Engineer: The target is a bacterial single-stranded DNA endonuclease, and the binder is an 81-residue minibinder.

Target sequence: MILLTPELRLALRANDLSRRAWDKTSQRFDPPPVVKLFSPIGAATWLATELAEDDDTLFGLADLGFGCPELGYFSLSEIAAVRLPFGLGVERDLTFETTFALSVWTDCARRAGSILSAQTHLRRAAQGGSTPGTDPDLPQHSGEPDGG

Starting binder: FSPRFNRLMRQMKRLLSYLRSIKKMLDKAEGDGDDALAAMPRSAIAGTKRHFLITYDNVYPSASDEERRILDAIKAKAMGI

Computed backbone of the complex, before any changes:
Amino acid sequence: MILLTPELRLALRANDLSRRAWDKTSQRFDPPPVVKLFSPIGAATWLATELAEDDDTLFGLADLGFGCPELGYFSLSEIAAVRLPFGLGVERDLTFETTFALSVWTDCARRAGSILSAQTHLRRAAQGGSTPGTDPDLPQHSGEPDGG
Amino acid sequence: FSPRFNRLMRQMKRLLSYLRSIKKMLDKAEGDGDDALAAMPRSAIAGTKRHFLITYDNVYPSASDEERRILDAIKAKAMGI
């Protein structure tokens, strides 16, 4: 599977350039994640917003599945080199879309202990039932349109 | 079906195929009584089911009745592993 399409690379590069421009203005650049990469075996997940000029250094939120989501830099080539059982590797989530800023994802994932749990909470929040931080077991699967 | 529904279904079918392969590994380890070898497949099934459910939840609310029938069937297969 191709992890980054040409269109995704352009979007991630555009965010890097925008962040550099915003740094000059003292304004905070906090875009939504553009892409989700995940291990199809286990819970490891990466959300990325920026791709550096080297075409390899990503910036975003990483969760290796051990309860410690971390904001920072990670290597596309290292992710692409991951080898899993059955000849599998890291995949791109073909369904991932979000309007929530990376900082919102980061805060939610840290409180919930995982990006996957944050995804559930933020989907619920988008349905208009937003409540910060409270997390019972999730009995529902419904209410939110995918948006097409 | 829509291109988005087809992409979601393709992703869910891949994850179901992974679950079936991991289940074979788990069944062999448990049949051999090898608890250490069974630990990774058990964890992998749990994580792969979480990815499946997130994908399912992204499409189900907006799905048509026909699409929901298909989604219900694949979910039953995945969760039964």
């Amino acid at each position: 599977m191709i992890l980054l399409t040409p269109e995704l690379r352009l979007a991630l590069r555009a965010n890097d350039l925008s962040r550099r421009a915003w740094d000059k203005t003292s304004q905070r650049f906090d875009p939504p994640p553009v892409v989700k990469l995940f291990s199809p075996i286990g819970a490891a997940t990466w959300l990325a917003t920026e791709l550096a000029e080297d075409d390899d250094t990503l910036f975003g939120l990483a969760d290796l599945g051990f309860g410690c989501p971390e904001l920072g830099y990670f290597s596309l080539s290292e992710i692409a080199a991951v080898r899993l059982p059955f000849g599998l590797g890291v995949e791109r989530d073909l369904t991932f879309e979000t309007t929530f800023a990376l900082s919102v994802w980061t805060d939610c994932a840290r409180r919930a202990g995982s990006i996957l749990s944050a995804q559930t909470h933020l989907r619920r929040a988008a349905q208009g039932g937003s409540t910060p931080g409270t997390d019972p077991d999730l009995p529902q699967h419904s209410g939110e349109p995918d948006g097409g | 079906f829509s291109p988005r529904f087809n992409r979601l279904m393709r992703q869910m079918k891949r994850l179901l195929s992974y679950l079936r392969s991991i289940k074979k590994m788990l069944d062999k380890a448990e049949g051999d009584g090898d608890d250490a070898l069974a630990a990774m497949p058990r964890s992998a099934i749990a994580g792969t089911k979480r990815h499946f459910l997130i994908t399912y939840d992204n499409v189900y609310p907006s799905a048509s009745d026909e699409e929901r029938r298909i989604l219900d069937a694949i979910k039953a297969k995945a969760m039964g592993i």

What is the site like?

Analyst: It is mostly loops. The target offers a largely nonpolar patch from F38 to G42, another around P85, F86 and L88, and an acid-rich stretch from E91 to E97, with the helical residues L116 and R123 also contributing. The binder meets these with helices 1 and 2. Every structure and binding verdict here comes from computation, with no measurement behind it.

Engineer: Binder I22, in helix 1, rests against target I41 and F86. How does I22F fare?

Analyst: Predicted binding is reduced, so the start remains the running best. The mutant has no reliable placement on the target. The larger ring may be hard to accommodate in this version of the interface.

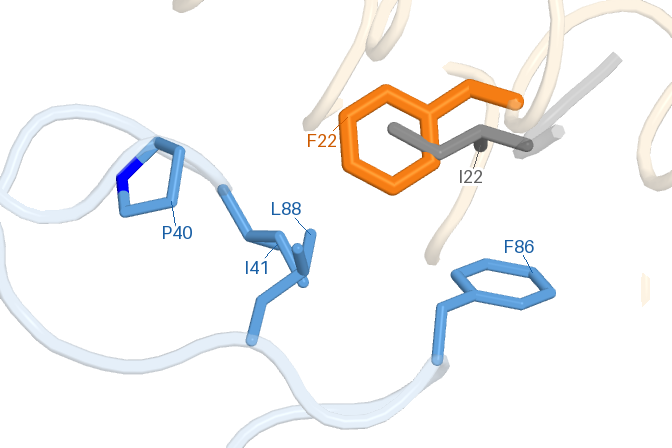
I22F near target P40, I41, F86 and L88, with the old side chain gray, the new one orange and target residues blue. In every panel, a dashed line is a polar contact in that particular model; the text counts only contacts that most of the models share.

Engineer: Binder T55, in helix 2, only grazes target T95. What about T55A?

Analyst: It is expected to be a much stronger binder and becomes the running best. Alanine also just grazes T95, so the contacts do not explain the gain. One possibility is that alanine suits a helix better than the beta-branched threonine does.

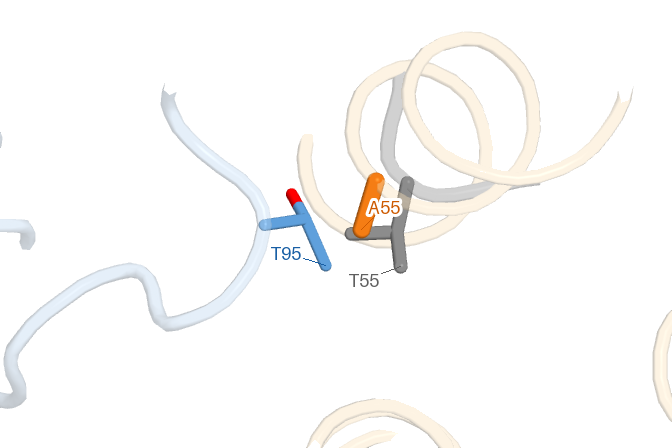
T55A beside target T95.

Engineer: Binder H51, in helix 2, lies against target F38, P40 and L116 and hydrogen-bonds to the backbone of S39 and G42. What does H51W do?

Analyst: It is far inferior by the score, and histidine stays. No dependable pose emerges. Tryptophan is probably too bulky to sit against that loop while preserving the backbone hydrogen bonds.

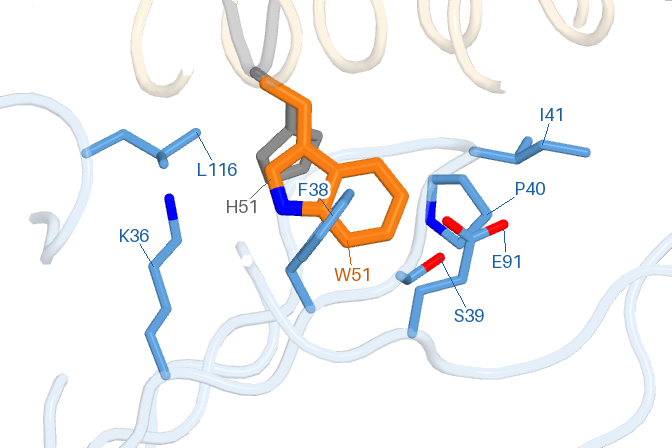
H51W laid onto the earlier design's pose, with target residues including F38, S39, P40 and L116.

Engineer: Binder A44, also in helix 2, brushes target I41. And A44R?

Analyst: The replacement is computed to be highly unfavorable and is dropped. The binder's placement becomes uncertain. A long, charged side chain likely fits poorly beside this nonpolar patch, where alanine needs little room.

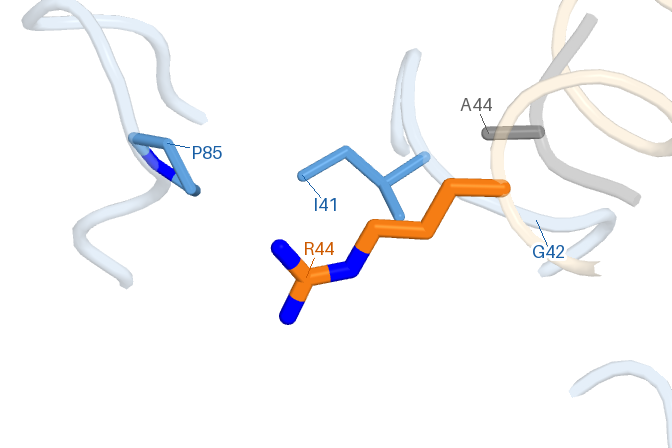
A44R with target I41, G42 and P85.

Engineer: In helix 1, binder L15 has only glancing contact with target F38 and P40. What happens with L15G?

Analyst: Predicted binding is sharply reduced, so leucine is kept. There is no trustworthy pose to inspect. Glycine may loosen the helix here or remove nonpolar bulk that supports neighboring side chains.

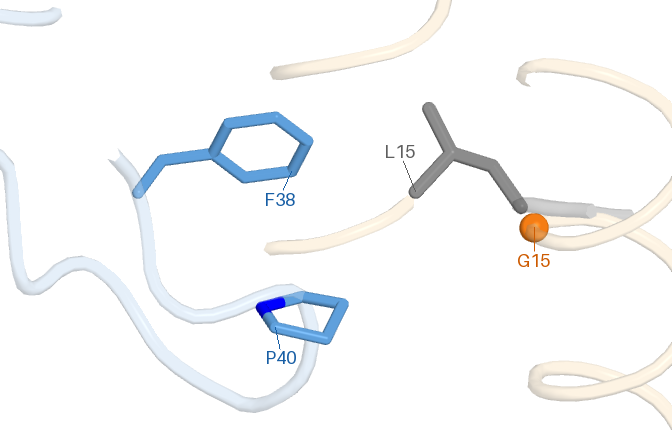
L15G overlaid on the earlier design's pose, beside target F38 and P40.

Engineer: Binder Q11, in helix 1, touches target D93 and L94, hydrogen-bonding to D93 and to the L94 backbone. How does Q11L compare?

Analyst: This mutant is expected to be a much weaker binder, and the running best stands. It finds no convincing orientation. Leucine is similar in size but cannot make either hydrogen bond, which suggests that the glutamine amide is what matters.

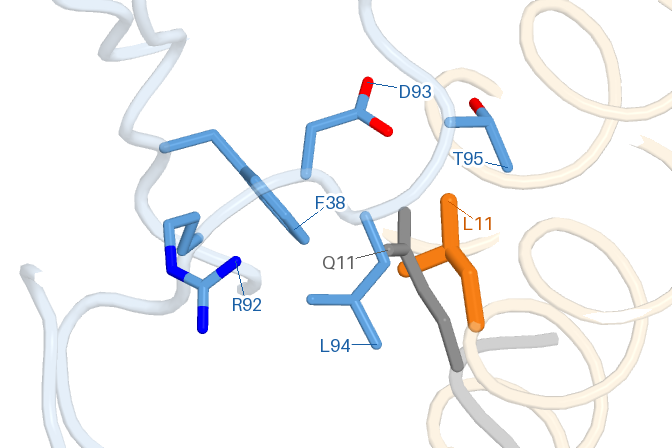
Q11L among target F38, R92, D93, L94 and T95.

Engineer: Back to binder H51, with its contacts to target F38, P40 and L116 and its bonds to the S39 and G42 backbone. What about H51N?

Analyst: It is far superior by the score and joins T55A in the running best. Asparagine keeps the F38 contact and both backbone bonds, and adds a bond to the backbone of target P40. Binder L15 also settles against P40. Taken with the tryptophan result, this suggests that the loop prefers a compact polar group that can approach its backbone closely.

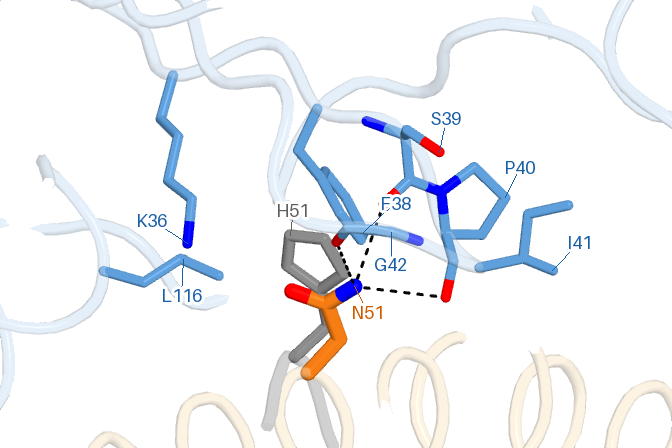
H51N with target residues including F38, S39, P40 and G42.

Engineer: Binder R10, in helix 1, has no lasting contact with the target. What does R10E give?

Analyst: Predicted binding is improved, and the replacement is carried forward. Glutamate lies against target L94. Since that partner is nonpolar, the benefit may come from the side chain's methylene groups more than from its charge.

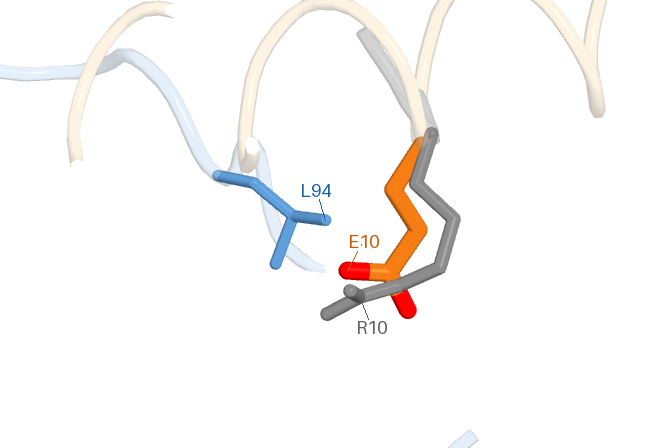
R10E next to target L94.

Engineer: Binder R4, early in helix 1, forms a salt bridge with target E97 and a hydrogen bond to the T95 backbone. How does R4L do?

Analyst: It is computed to be strongly unfavorable, so arginine stays. The complex has no well-defined arrangement. Leucine can form neither polar link, and this particular design may depend on them to hold the end of the helix in place.

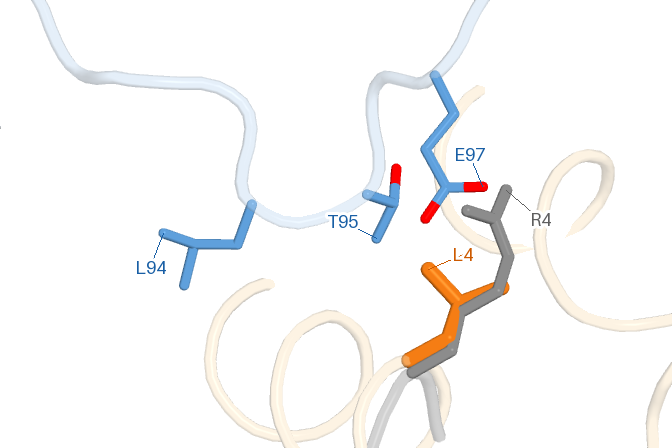
R4L laid onto the earlier design's pose, near target L94, T95 and E97.

Engineer: Binder V59, in helix 2, sits against target T95. And V59A?

Analyst: Predicted binding is essentially unchanged, and the running best keeps valine. Alanine loses steady contact with the target, so that contact apparently contributes little.

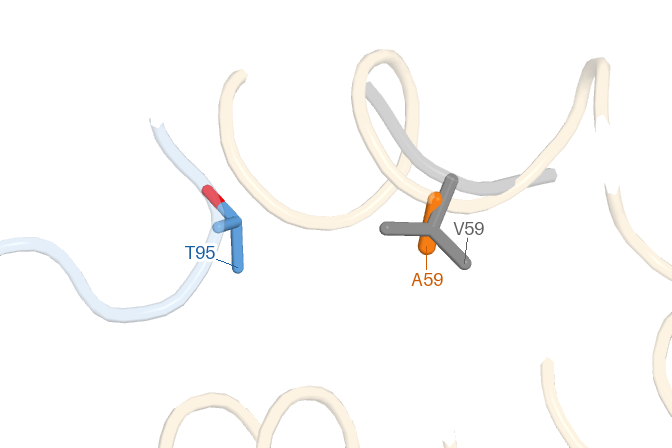
V59A beside target T95.

Engineer: Binder L8 also leans on target T95, from helix 1. What comes of L8G?

Analyst: The mutant is expected to be a stronger binder and becomes the running best. Glycine hardly reaches T95, while binder R4 gains close packing with target E97. Removing bulk may let this end of the helix sit more snugly, enough to outweigh glycine's usual cost to a helix.

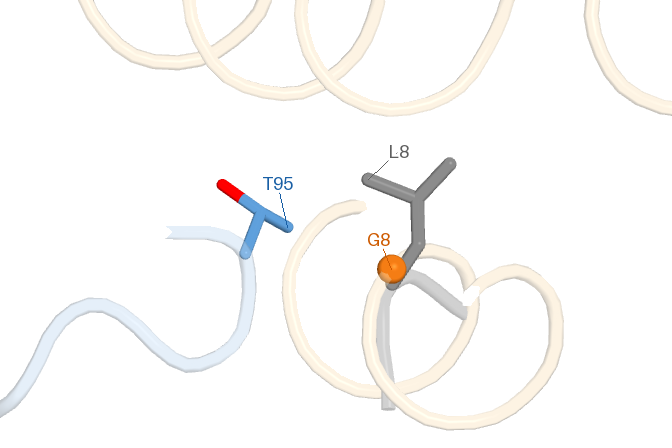
L8G with target T95.

Engineer: Binder E10 now contacts target L94. What if its charge is reversed with E10K?

Analyst: The two are about level by the score, so glutamate remains. Lysine contacts L94 as well. Opposite charges performing alike supports the idea that their advantage over arginine lies in packing.

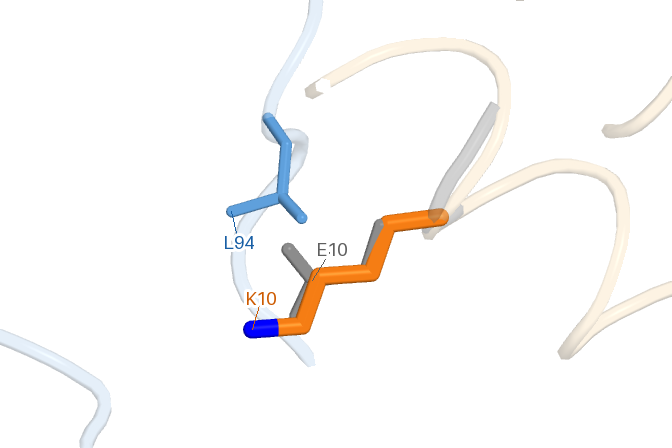
E10K next to target L94.

Engineer: Binder S43, in helix 2, skims target I41. How about S43N?

Analyst: It is computed to be roughly neutral and is not adopted. Asparagine makes the same marginal contact, so this position probably lies at the fringe of the interface.

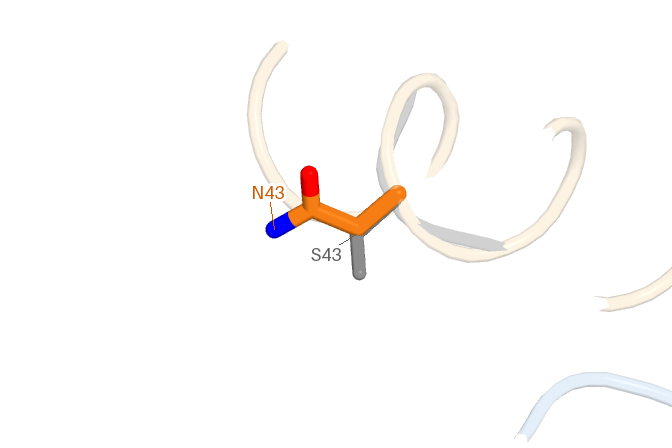
S43N, with no target residue close enough to be drawn.

Engineer: Binder R50, in helix 2, lies along target L116. What does R50L change?

Analyst: Predicted binding stays about the same, and arginine is retained. Leucine also meets L116, and binder I54 picks up a contact with target Q119. The hydrocarbon part of either side chain seems sufficient here.

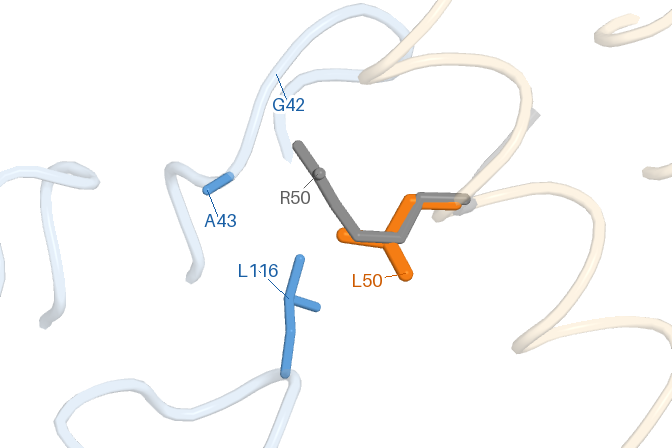
R50L with target G42, A43 and L116.

Engineer: Binder Y18, in helix 1, covers target P40, L88 and E91 and hydrogen-bonds to E91. What about Y18I?

Analyst: It is expected to bind about as well, which leaves tyrosine in the running best. Isoleucine keeps P40 and L88 but loses E91, while binder Q11 gains packing against target L94. Either the nonpolar contacts do most of the work, or the new contact offsets the loss.

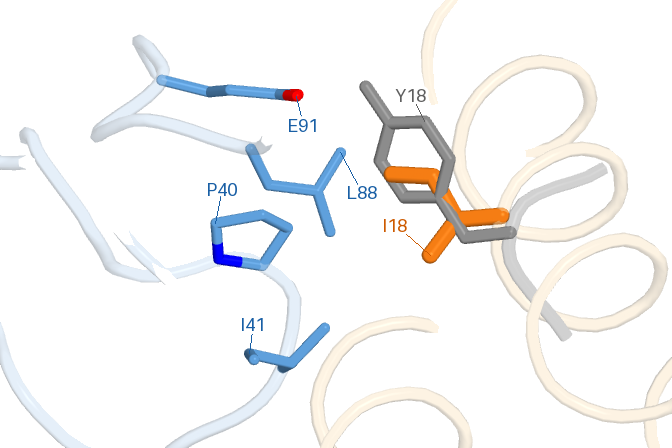
Y18I among target P40, I41, L88 and E91.

Engineer: With G8 in the binder, R4 presses against target E97 in addition to its salt bridge and its bond to the T95 backbone. How does R4L fare in this setting?

Analyst: Predicted binding is practically unchanged, and arginine stays. Leucine gives up those interactions and rests on target T95. This mutant differs from the earlier R4L mutant only by L8G, so the space opened at position 8 may allow a fit that depends less on the polar links.

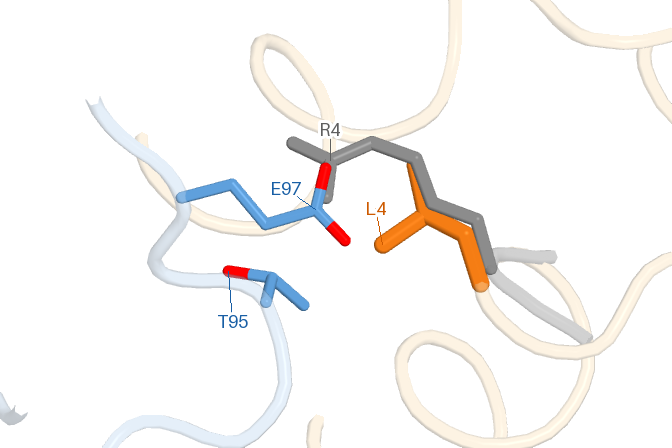
R4L near target T95 and E97.

Engineer: In the running best, binder I22 contacts target F86. What does I22F do here?

Analyst: It is neither clearly superior nor inferior by the score, so isoleucine is kept. Phenylalanine nestles against target I41, F86 and L88, though the wider contact brings no computed gain. The same replacement is unfavorable in the starting design, so the accumulated changes seem to make the interface more tolerant, but none of them can be singled out.

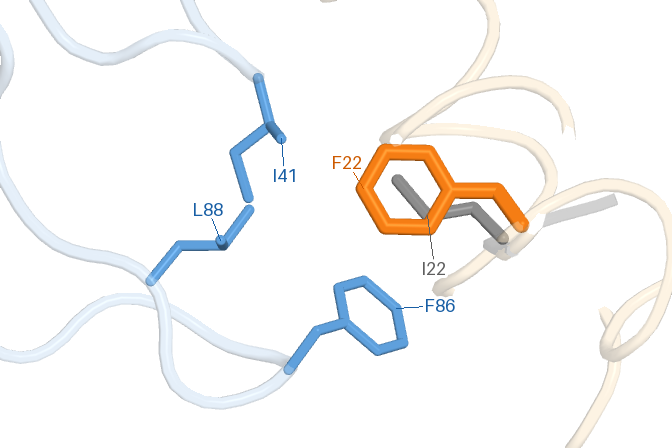
I22F with target I41, F86 and L88.

Engineer: Which design ranks highest overall?

Analyst: The one carrying L8G, R10E, H51N and T55A. It is expected to be a much stronger binder than the start, and its interface is predicted with confidence.

Its sequence: FSPRFNRGMEQMKRLLSYLRSIKKMLDKAEGDGDDALAAMPRSAIAGTKRNFLIAYDNVYPSASDEERRILDAIKAKAMGI

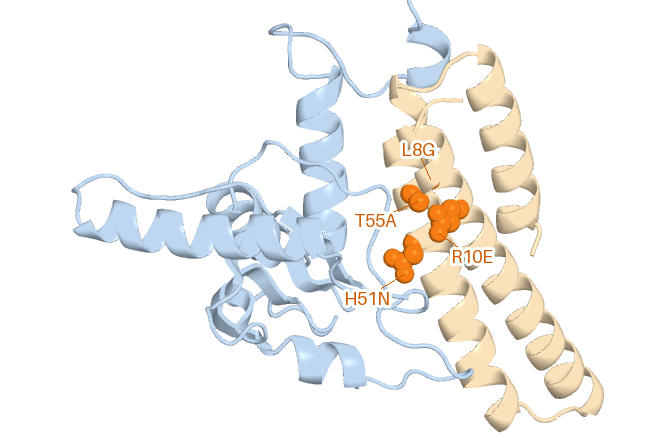
The whole final complex, with the target pale blue, the binder pale orange and the side chains that differ from the start as orange spheres.

Engineer: So what does this target want from a binder?

Analyst: The predictions favor amide side chains that hydrogen-bond to its loops: binder N51 at the backbone of target S39, P40 and G42, and binder Q11 at target D93 and the L94 backbone. Around these they favor nonpolar contact, with binder L15 and Y18 on target P40, and binder I22, M25, M40 and A44 around target F86. Small residues are preferred at binder positions 8, 44 and 55, and at position 10 either glutamate or lysine serves to reach target L94.

Salt bridges from binder R4 to target E97 and from binder D57 to target R123 round out the modelled interface, although the need for R4 varies with position 8 and D57 is untested. Binder positions 18, 43, 50 and 59 tolerate the replacements tried, without benefit.

The predictions argue against a bulky ring at binder position 51, a long charged side chain at 44, loss of the amide at 11 and glycine at 15. Leucine at 4 and phenylalanine at 22 are computed to be harmful in one design and neutral in another, so each has to be judged in the sequence that will carry it.